Designing a minibinder against a DUF1330 domain-containing protein from Pseudomonadota

Target sequence: MSKGYLVANIRVTDQDRFQEFSGMAGPAIKKYGGRVLARGPVADRLEGDVSGIVMMIEFESKEAANTFYHSEEYQAAKAVREECSDTDLMIAEGVSD

Starting binder sequence: SDEPLSPEEVKEKKEGAKKFAKSLLELVKKYAKKPEAREKEAESLKRFIEYIEKMTAEGVEDWLEFFMELWAMWALKALAQ

Predicted starting complex, target first:
């Protein structure tokens, strides 16, 4: 079964509210089996217009990643995230093992 | 690295992070030239220091270093304005 990958670019507009979001999102990621593969404010932006903090999270399947995204815990965090950032977020299916 | 941090290790990481954030705060207060950017970032750093004190052991293990990188980036942006 292929893994699921959540990839986001987060342009933070309110640092304190982003800290609040992160405090909610971190436990939710762990609860739903997410493994952080990459994160951070520093990325080499070589082409294209998408910017912001990079976050890459692996889940056991695309279905698991979607379960996390639609969970009550993450949706509560997302409400805060929407108040403090402009975010591009997607979930992709990994290649087959 | 799979082992949880001890309470002493958590305390040490918090103290290091607070020292780091206080250093950023002093740089912003002294060298950020635009008053709005200086005030905004200094207040954010003060609240980050308070947040570090309240972080759970799990937050320290998993997220503290990431937050330190974020505040370093934000402080540098304030200084560049």
């Amino acid at each position: 079964m292929s893994k699921g990958y959540l990839v986001a670019n987060i342009r933070v507009t309110d640092q304190d509210r982003f800290q609040e979001f992160s405090g909610m999102a971190g436990p939710a990621i762990k609860k739903y089996g997410g493994r952080v593969l990459a994160r951070g404010p520093v990325a080499d932006r070589l082409e294209g217009d998408v910017s912001g903090i990079v976050m890459m999270i692996e889940f056991e399947s695309k279905e698991a990643a979607n379960t996390f995204y639609h969970s009550e815990e993450y949706q509560a965090a997302k409400a805060v995230r929407e108040e403090c950032s402009d975010t591009d977020l997607m979930i992709a299916e990994g290649v087959s093992d | 690295s799979d082992e949880p941090l001890s309470p002493e290790e958590v305390k040490e990481k918090k103290e290091g992070a607070k020292k780091f954030a206080k250093s950023l705060l002093e740089l912003v207060k002294k060298y950020a030239k635009k008053p709005e950017a200086r005030e905004k970032e200094a207040e954010s750093l003060k609240r980050f220091i308070e947040y570090i004190e309240k972080m759970t052991a799990e937050g320290v293990e998993d997220w503290l270093e990431f937050f330190m990188e974020l505040w370093a980036m934000w402080a540098l942006k304030a200084l560049a304005q």

All structures and binding effects described here come from computation, not from measurement.

1. The first variant applies W63S/F66D to helix 3 of the starting binder. W63 rests on target G26, I29, V36, R39 and M55, and F66 on target R39, G40, I53 and M55. The variant ranks far lower, and no reliable binding pose emerges. Stripping both rings from a largely nonpolar patch probably costs too much packing, though neither mutation can be blamed alone.

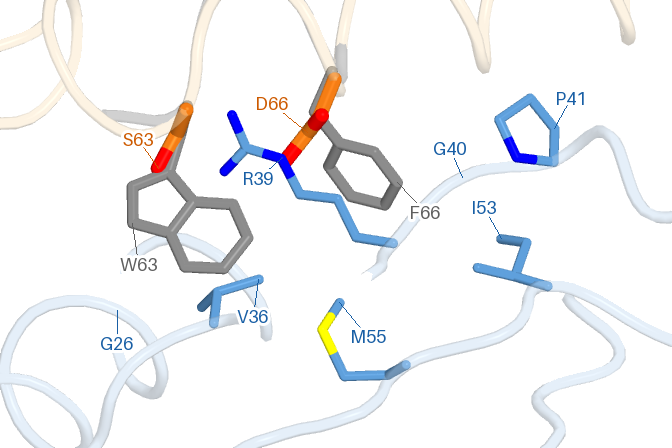
W63S/F66D laid onto the earlier pose near target V36, R39 and M55, with old side chains gray, new ones orange and target residues blue. These views use one predicted model apiece and draw its polar contacts as dashes; the text follows the consensus of the predictions, so the two can differ.

2. R47V/Y51A alters binder helix 2, where R47 forms a salt bridge with target D16 and Y51 lies against target Q19. The pair is predicted to be very harmful. The binder cannot be placed with confidence, and the short replacements plausibly fail to reach either partner.

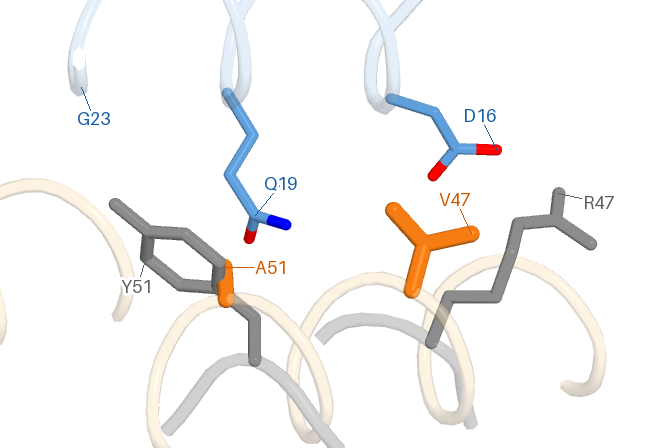
R47V/Y51A laid onto the earlier pose beside target D16, Q19 and G23.

3. In G59Q/F66D, binder G59 has no steady partner, while F66 covers the patch around target I53 and M55. This variant underperforms in silico. Its pose is uncertain, but a carboxylate would be a poor substitute for a ring on that nonpolar surface.

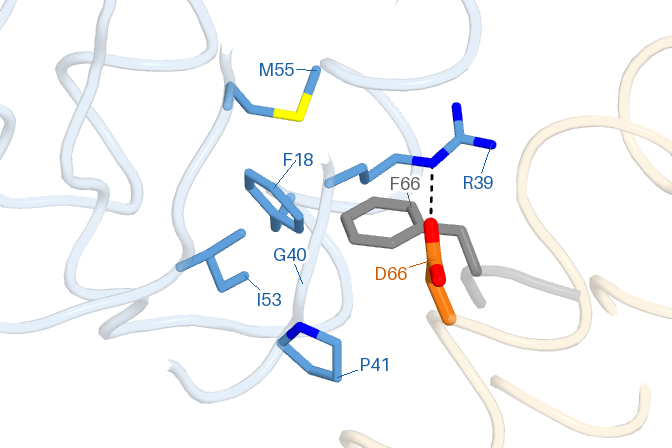
F66D with target R39, G40, I53 and M55.

4. S44H/W74Q replaces a helix 2 serine that hydrogen-bonds to target Q15 and a helix 3 tryptophan that leans on target V12 and Q15. The mutations are predicted to destabilize the complex severely, leaving no dependable pose. Lost cover over target V12, crowding by histidine, or both could be responsible.

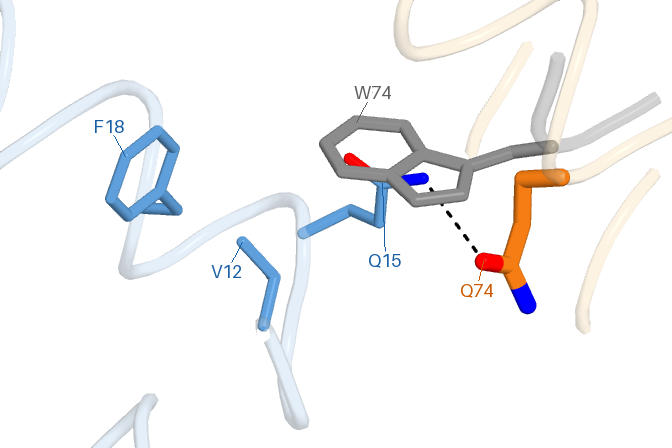
W74Q with target V12, Q15 and F18.

5. Y51F/G59Q/M73Y changes the tyrosine against target Q19, the glycine without a partner, and a helix 3 methionine against target P41. The modelled interface improves, and this becomes the running best. F51 and Y73 keep their predecessors' partners, while Q59 grazes target G23. An aromatic ring may suit the proline better than methionine does, but the gain belongs to the three mutations together.

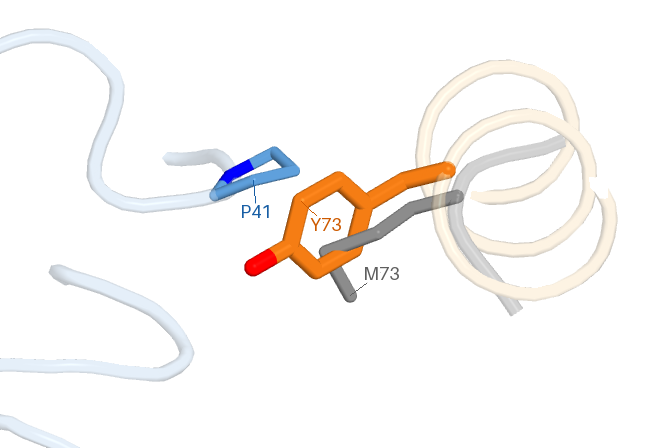
M73Y beside target P41.

6. L45I/D62F/F66D spans binder helices 2 and 3. L45 makes no lasting target contact, D62 pairs with target K30 and has a backbone hydrogen bond with target R39, and F66 sits on its nonpolar patch. The variant ranks far below the running best. With no trustworthy pose, suspicion falls on F66D, which it shares with variants 1 and 3.

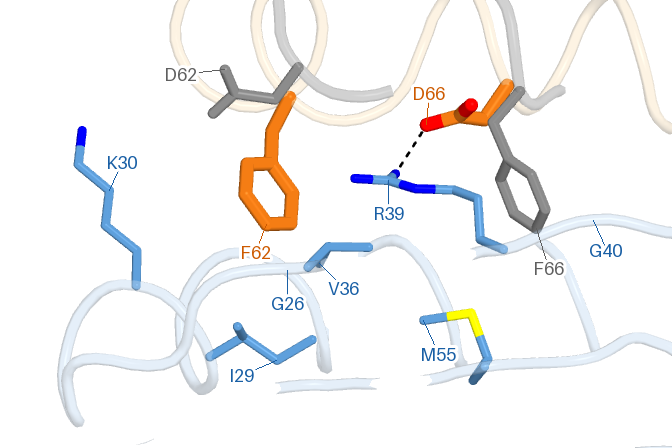
D62F/F66D near target K30, V36, R39 and M55.

7. F66D/F67I removes adjacent binder rings, one over target R39, G40, I53 and M55 and the other against target S22. The modelled interface deteriorates sharply. D66 forms a salt bridge with target R39 but drops the other partners, I67 only brushes target Q19, and binder W63 leaves target I29 and V36. The new charge pair apparently cannot repay the lost packing.

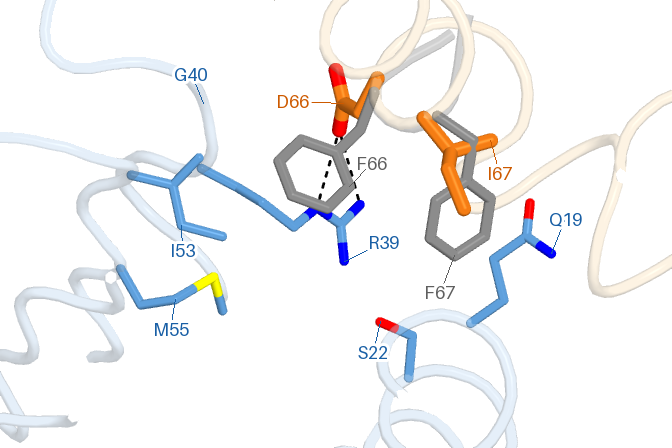
F66D/F67I with target Q19, S22, R39, I53 and M55.

8. F48H/W63F/Y73F exchanges three binder rings. F48 in helix 2 just reaches target Q19, W63 occupies the patch around target I29 and V36, and Y73 meets target P41. The set is predicted to be harmless but brings no gain, and is not kept. H48 hydrogen-bonds to target Q15 as binder S44 stops doing so, F63 shifts to target S22 and G23, and F73 adds target G52. Gains and losses seem to cancel.

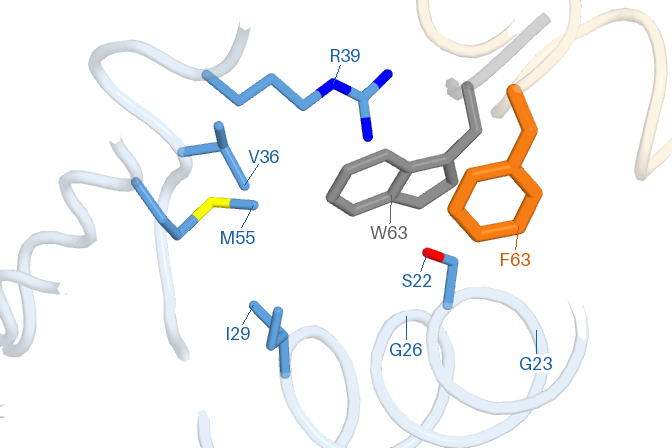
W63F among target S22, G23, I29 and V36.

9. F51R/W71Y changes two binder rings that press on target Q19 from helices 2 and 3. The result underperforms badly in silico and has no well-defined pose. The glutamine may be best enclosed by broad, flat surfaces, which a flexible arginine and a smaller ring could fail to supply.

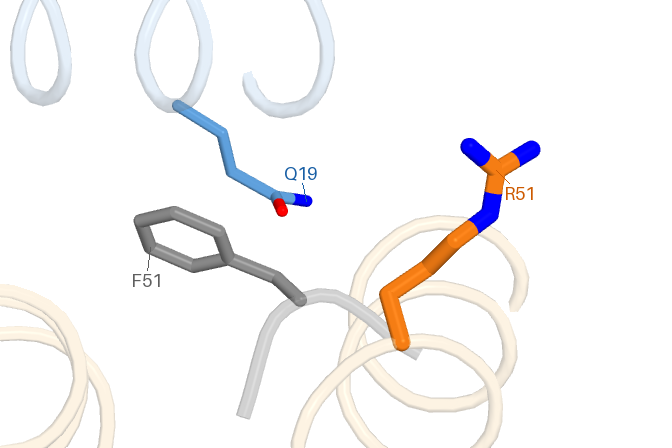
F51R laid onto the earlier pose beside target Q19.

10. D62F/W63S replaces the aspartate paired with target K30 and the tryptophan on the neighboring nonpolar patch. The ranking is essentially unchanged, so the running best stays. F62 now covers target G26, I29, K30 and V36, while S63 makes only glancing contacts. The new ring appears to take over much of the tryptophan's job from one position away.

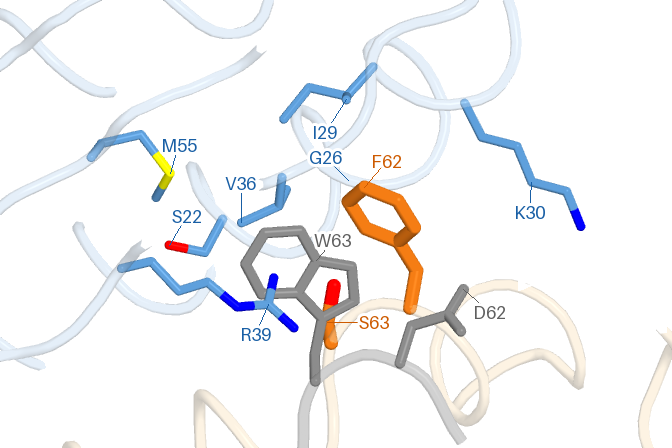
D62F/W63S with target G26, I29, K30 and V36.

11. F51L/W63I puts branched aliphatic side chains in place of the binder rings on target Q19 and the target I29 patch. Strong destabilization of the complex is predicted. No convincing pose is available to explain it, though the result suggests that hydrophobicity alone is not enough at one or both positions.

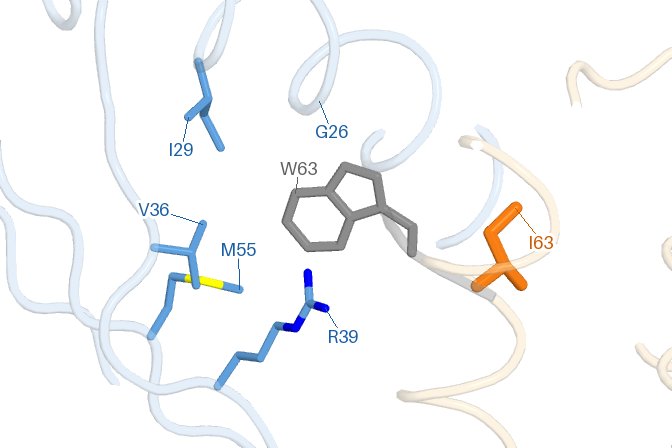
W63I laid onto the earlier pose near target I29, V36 and M55.

12. In D62W/Y73L, the outgoing binder residues contact target K30 and R39, and target P41, respectively. This variant ranks much lower, and its placement is unresolved. Tryptophan may be too bulky at position 62, or leucine may cover the proline poorly.

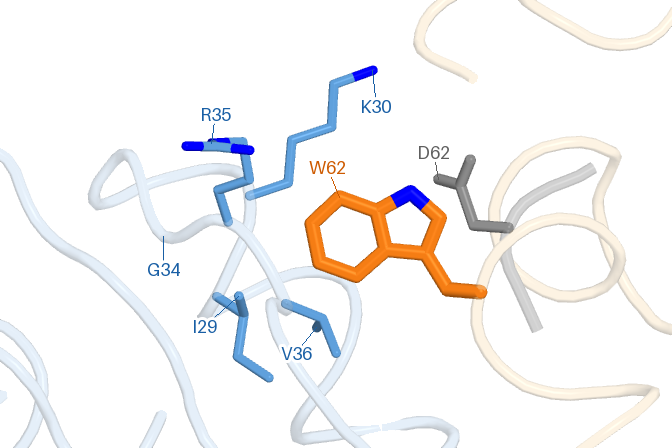
D62W near target I29, K30, R35 and V36.

13. E41R/R47D reverses two charges on binder helix 2, where E41 hydrogen-bonds to target Q15 and R47 lies against target D16. The reversal is predicted to be harmful. R41 keeps the hydrogen bond, but D47 puts a negative charge beside target D16, making repulsion the likely cause. Binder S44 also loses its bond to target Q15, and binder W71 its packing on target Q19.

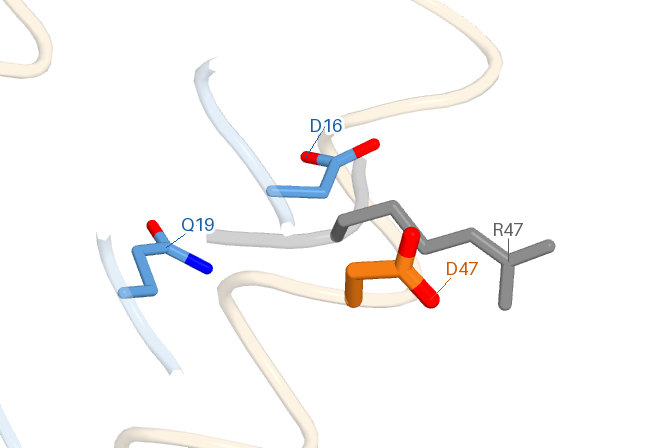
R47D with target D16 and Q19.

14. S44T/R47T/L70Y alters the binder's contacts with target Q15 and D16, along with a helix 3 leucine nestled against target F18, P41 and I53. The modelled interface deteriorates greatly, with no credible pose remaining. Tyrosine might overfill the leucine's space, and the two β-branched threonines could weaken helix 2.

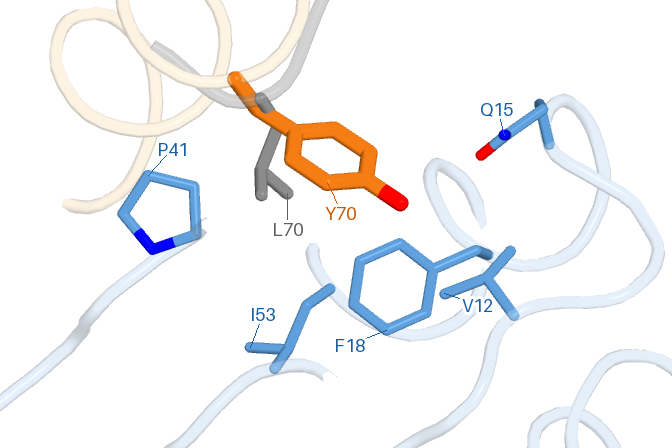
L70Y among target F18, P41 and I53.

15. R47K/L70D changes the arginine against target D16 and the leucine against target F18, P41 and I53. The variant ranks far higher and is carried forward as the running best. K47 forms a salt bridge with target D16, and D70 forms another with target R39. Binder S44 switches its hydrogen bond from target Q15 to D16, and binder F66 gains target V36. Matching charges at two separate sites probably outweighs the leucine's packing, although the contributions are not separated.

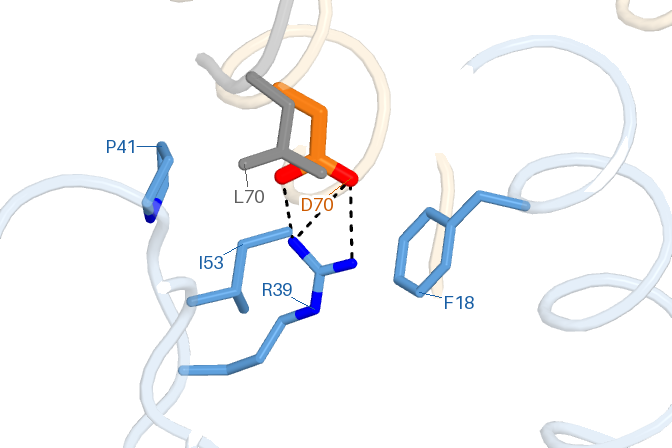
L70D with target F18, R39, P41 and I53.

16. D62F/W63S/F66D acts on helix 3, where binder D62 pairs with target K30, W63 covers target G26, I29, V36 and M55, and F66 meets target V36 and R39. It underperforms by a wide margin in silico. F62 lies on target G26, P27 and K30, S63 bonds to the backbone of target S22, and D66 pairs with target R39, while binder E58 loses target K30. As in variant 7, a salt bridge from position 66 seems a poor trade for the ring.

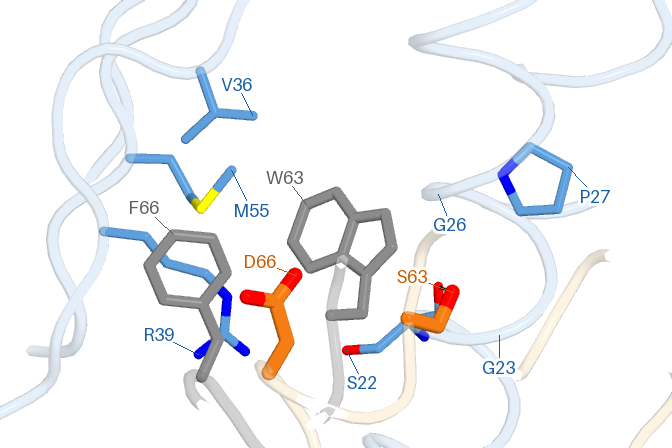
W63S/F66D near target S22, G26, V36 and R39.

17. W63S/F67I shrinks that same tryptophan and the binder phenylalanine touching target Q19 and S22. Together the mutations are predicted to stabilize the complex, and both join the running best. S63 hydrogen-bonds to the backbone of target S22 and G26, and I67 stays against target S22. Binder Q59 gains a bond to the backbone of target G23, binder F51 reaches target E20, and binder E58 moves from target K30 to P27. Smaller side chains may let helix 3 settle closer to the target helix, whose glycines leave its backbone accessible.

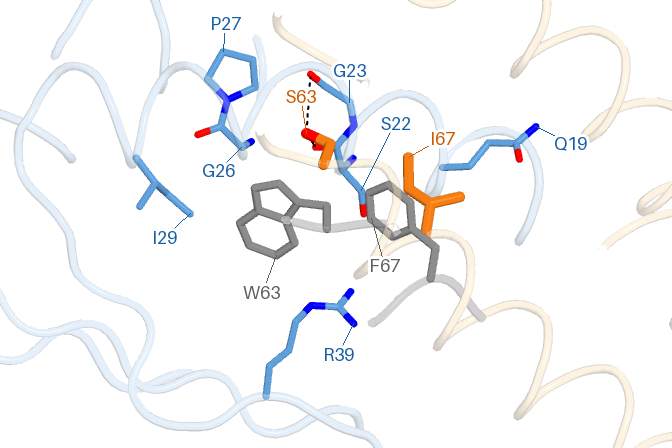
W63S/F67I with target Q19, S22, G23 and G26.

18. F51S/W71Q makes two binder aromatics polar. F51 lies across target Q19 and E20, while W71 contacts target Q15 and Q19 and hydrogen-bonds to the latter. The change is predicted to be highly harmful. There is no reliable pose, but as in variant 9, loss of the aromatic enclosure around target Q19 is a reasonable explanation.

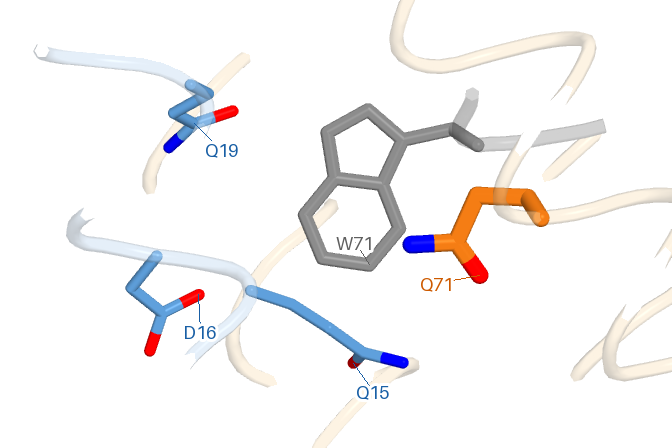
W71Q laid onto the earlier pose near target Q15, D16 and Q19.

19. E43A/D62F replaces a helix 2 glutamate that has no consistent target contact and an aspartate that now rests on target G26, P27 and K30 without a salt bridge. The variant outperforms the running best in silico, and both mutations are kept. A43 still has no steady partner, F62 keeps the aspartate's neighbors, and binder E61 loses a salt bridge with target K30. These contacts do not clearly explain the gain. A ring may suit that surface better, or alanine may steady helix 2.

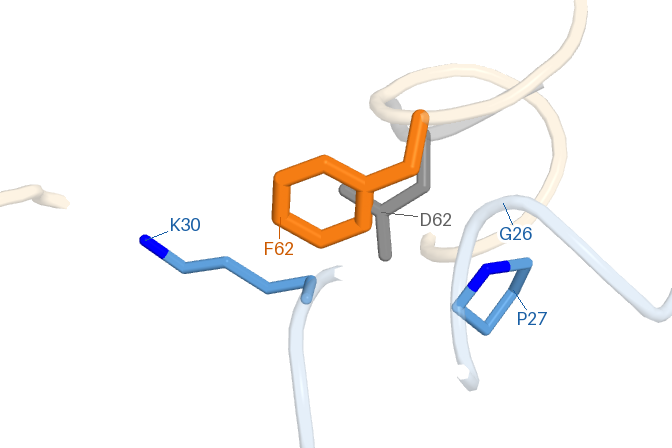
D62F with target G26, P27 and K30.

The best design overall is variant 19, which carries E43A/R47K/Y51F/G59Q/D62F/W63S/F67I/L70D/M73Y. It ranks far above the starting binder, and its interface is predicted with confidence.

Final binder sequence: SDEPLSPEEVKEKKEGAKKFAKSLLELVKKYAKKPEAREKEAASLKKFIEFIEKMTAEQVEFSLEFIMEDWAYWALKALAQ

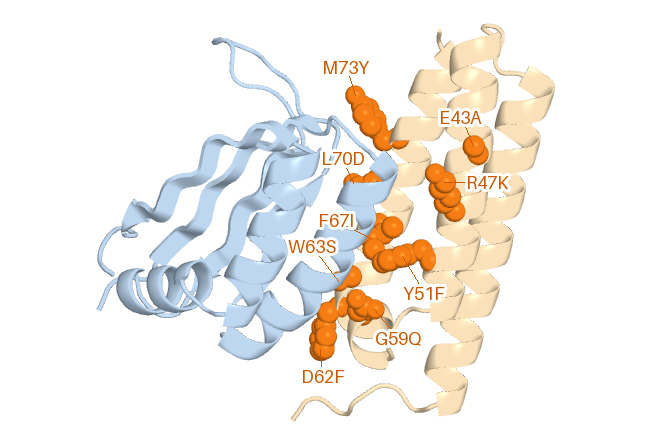
The final complex, with the target pale blue, the binder pale orange and side chains that differ from the start as orange spheres.

The predictions favor a binder whose helices 2 and 3 combine aromatic packing with complementary charges. Binder F66 covers target V36 and R39, binder F51 and W71 enclose target Q19, and binder W74 meets target V12, Q15 and F18. Further rings fit at position 62, over target G26, P27 and K30, and at position 73, over target P41 and V42. The favored charges are a lysine at 47 facing target D16, supported by binder S44, and an aspartate at 70 facing target R39. Along the accessible backbone of target S22, G23 and G26, the models favor hydrogen-bond donors, glutamine at 59 and serine at 63, with isoleucine nearby at 67.

The predictions disfavor aspartate at 66, since every variant carrying it ranks lower, and serine at 63 fares well only in variants that keep F66. They also argue against a negative charge beside target D16, against replacing binder F51 and W71 together and, more tentatively, against giving up binder W74. Every variant combines mutations, so these preferences are best supported in the combinations described.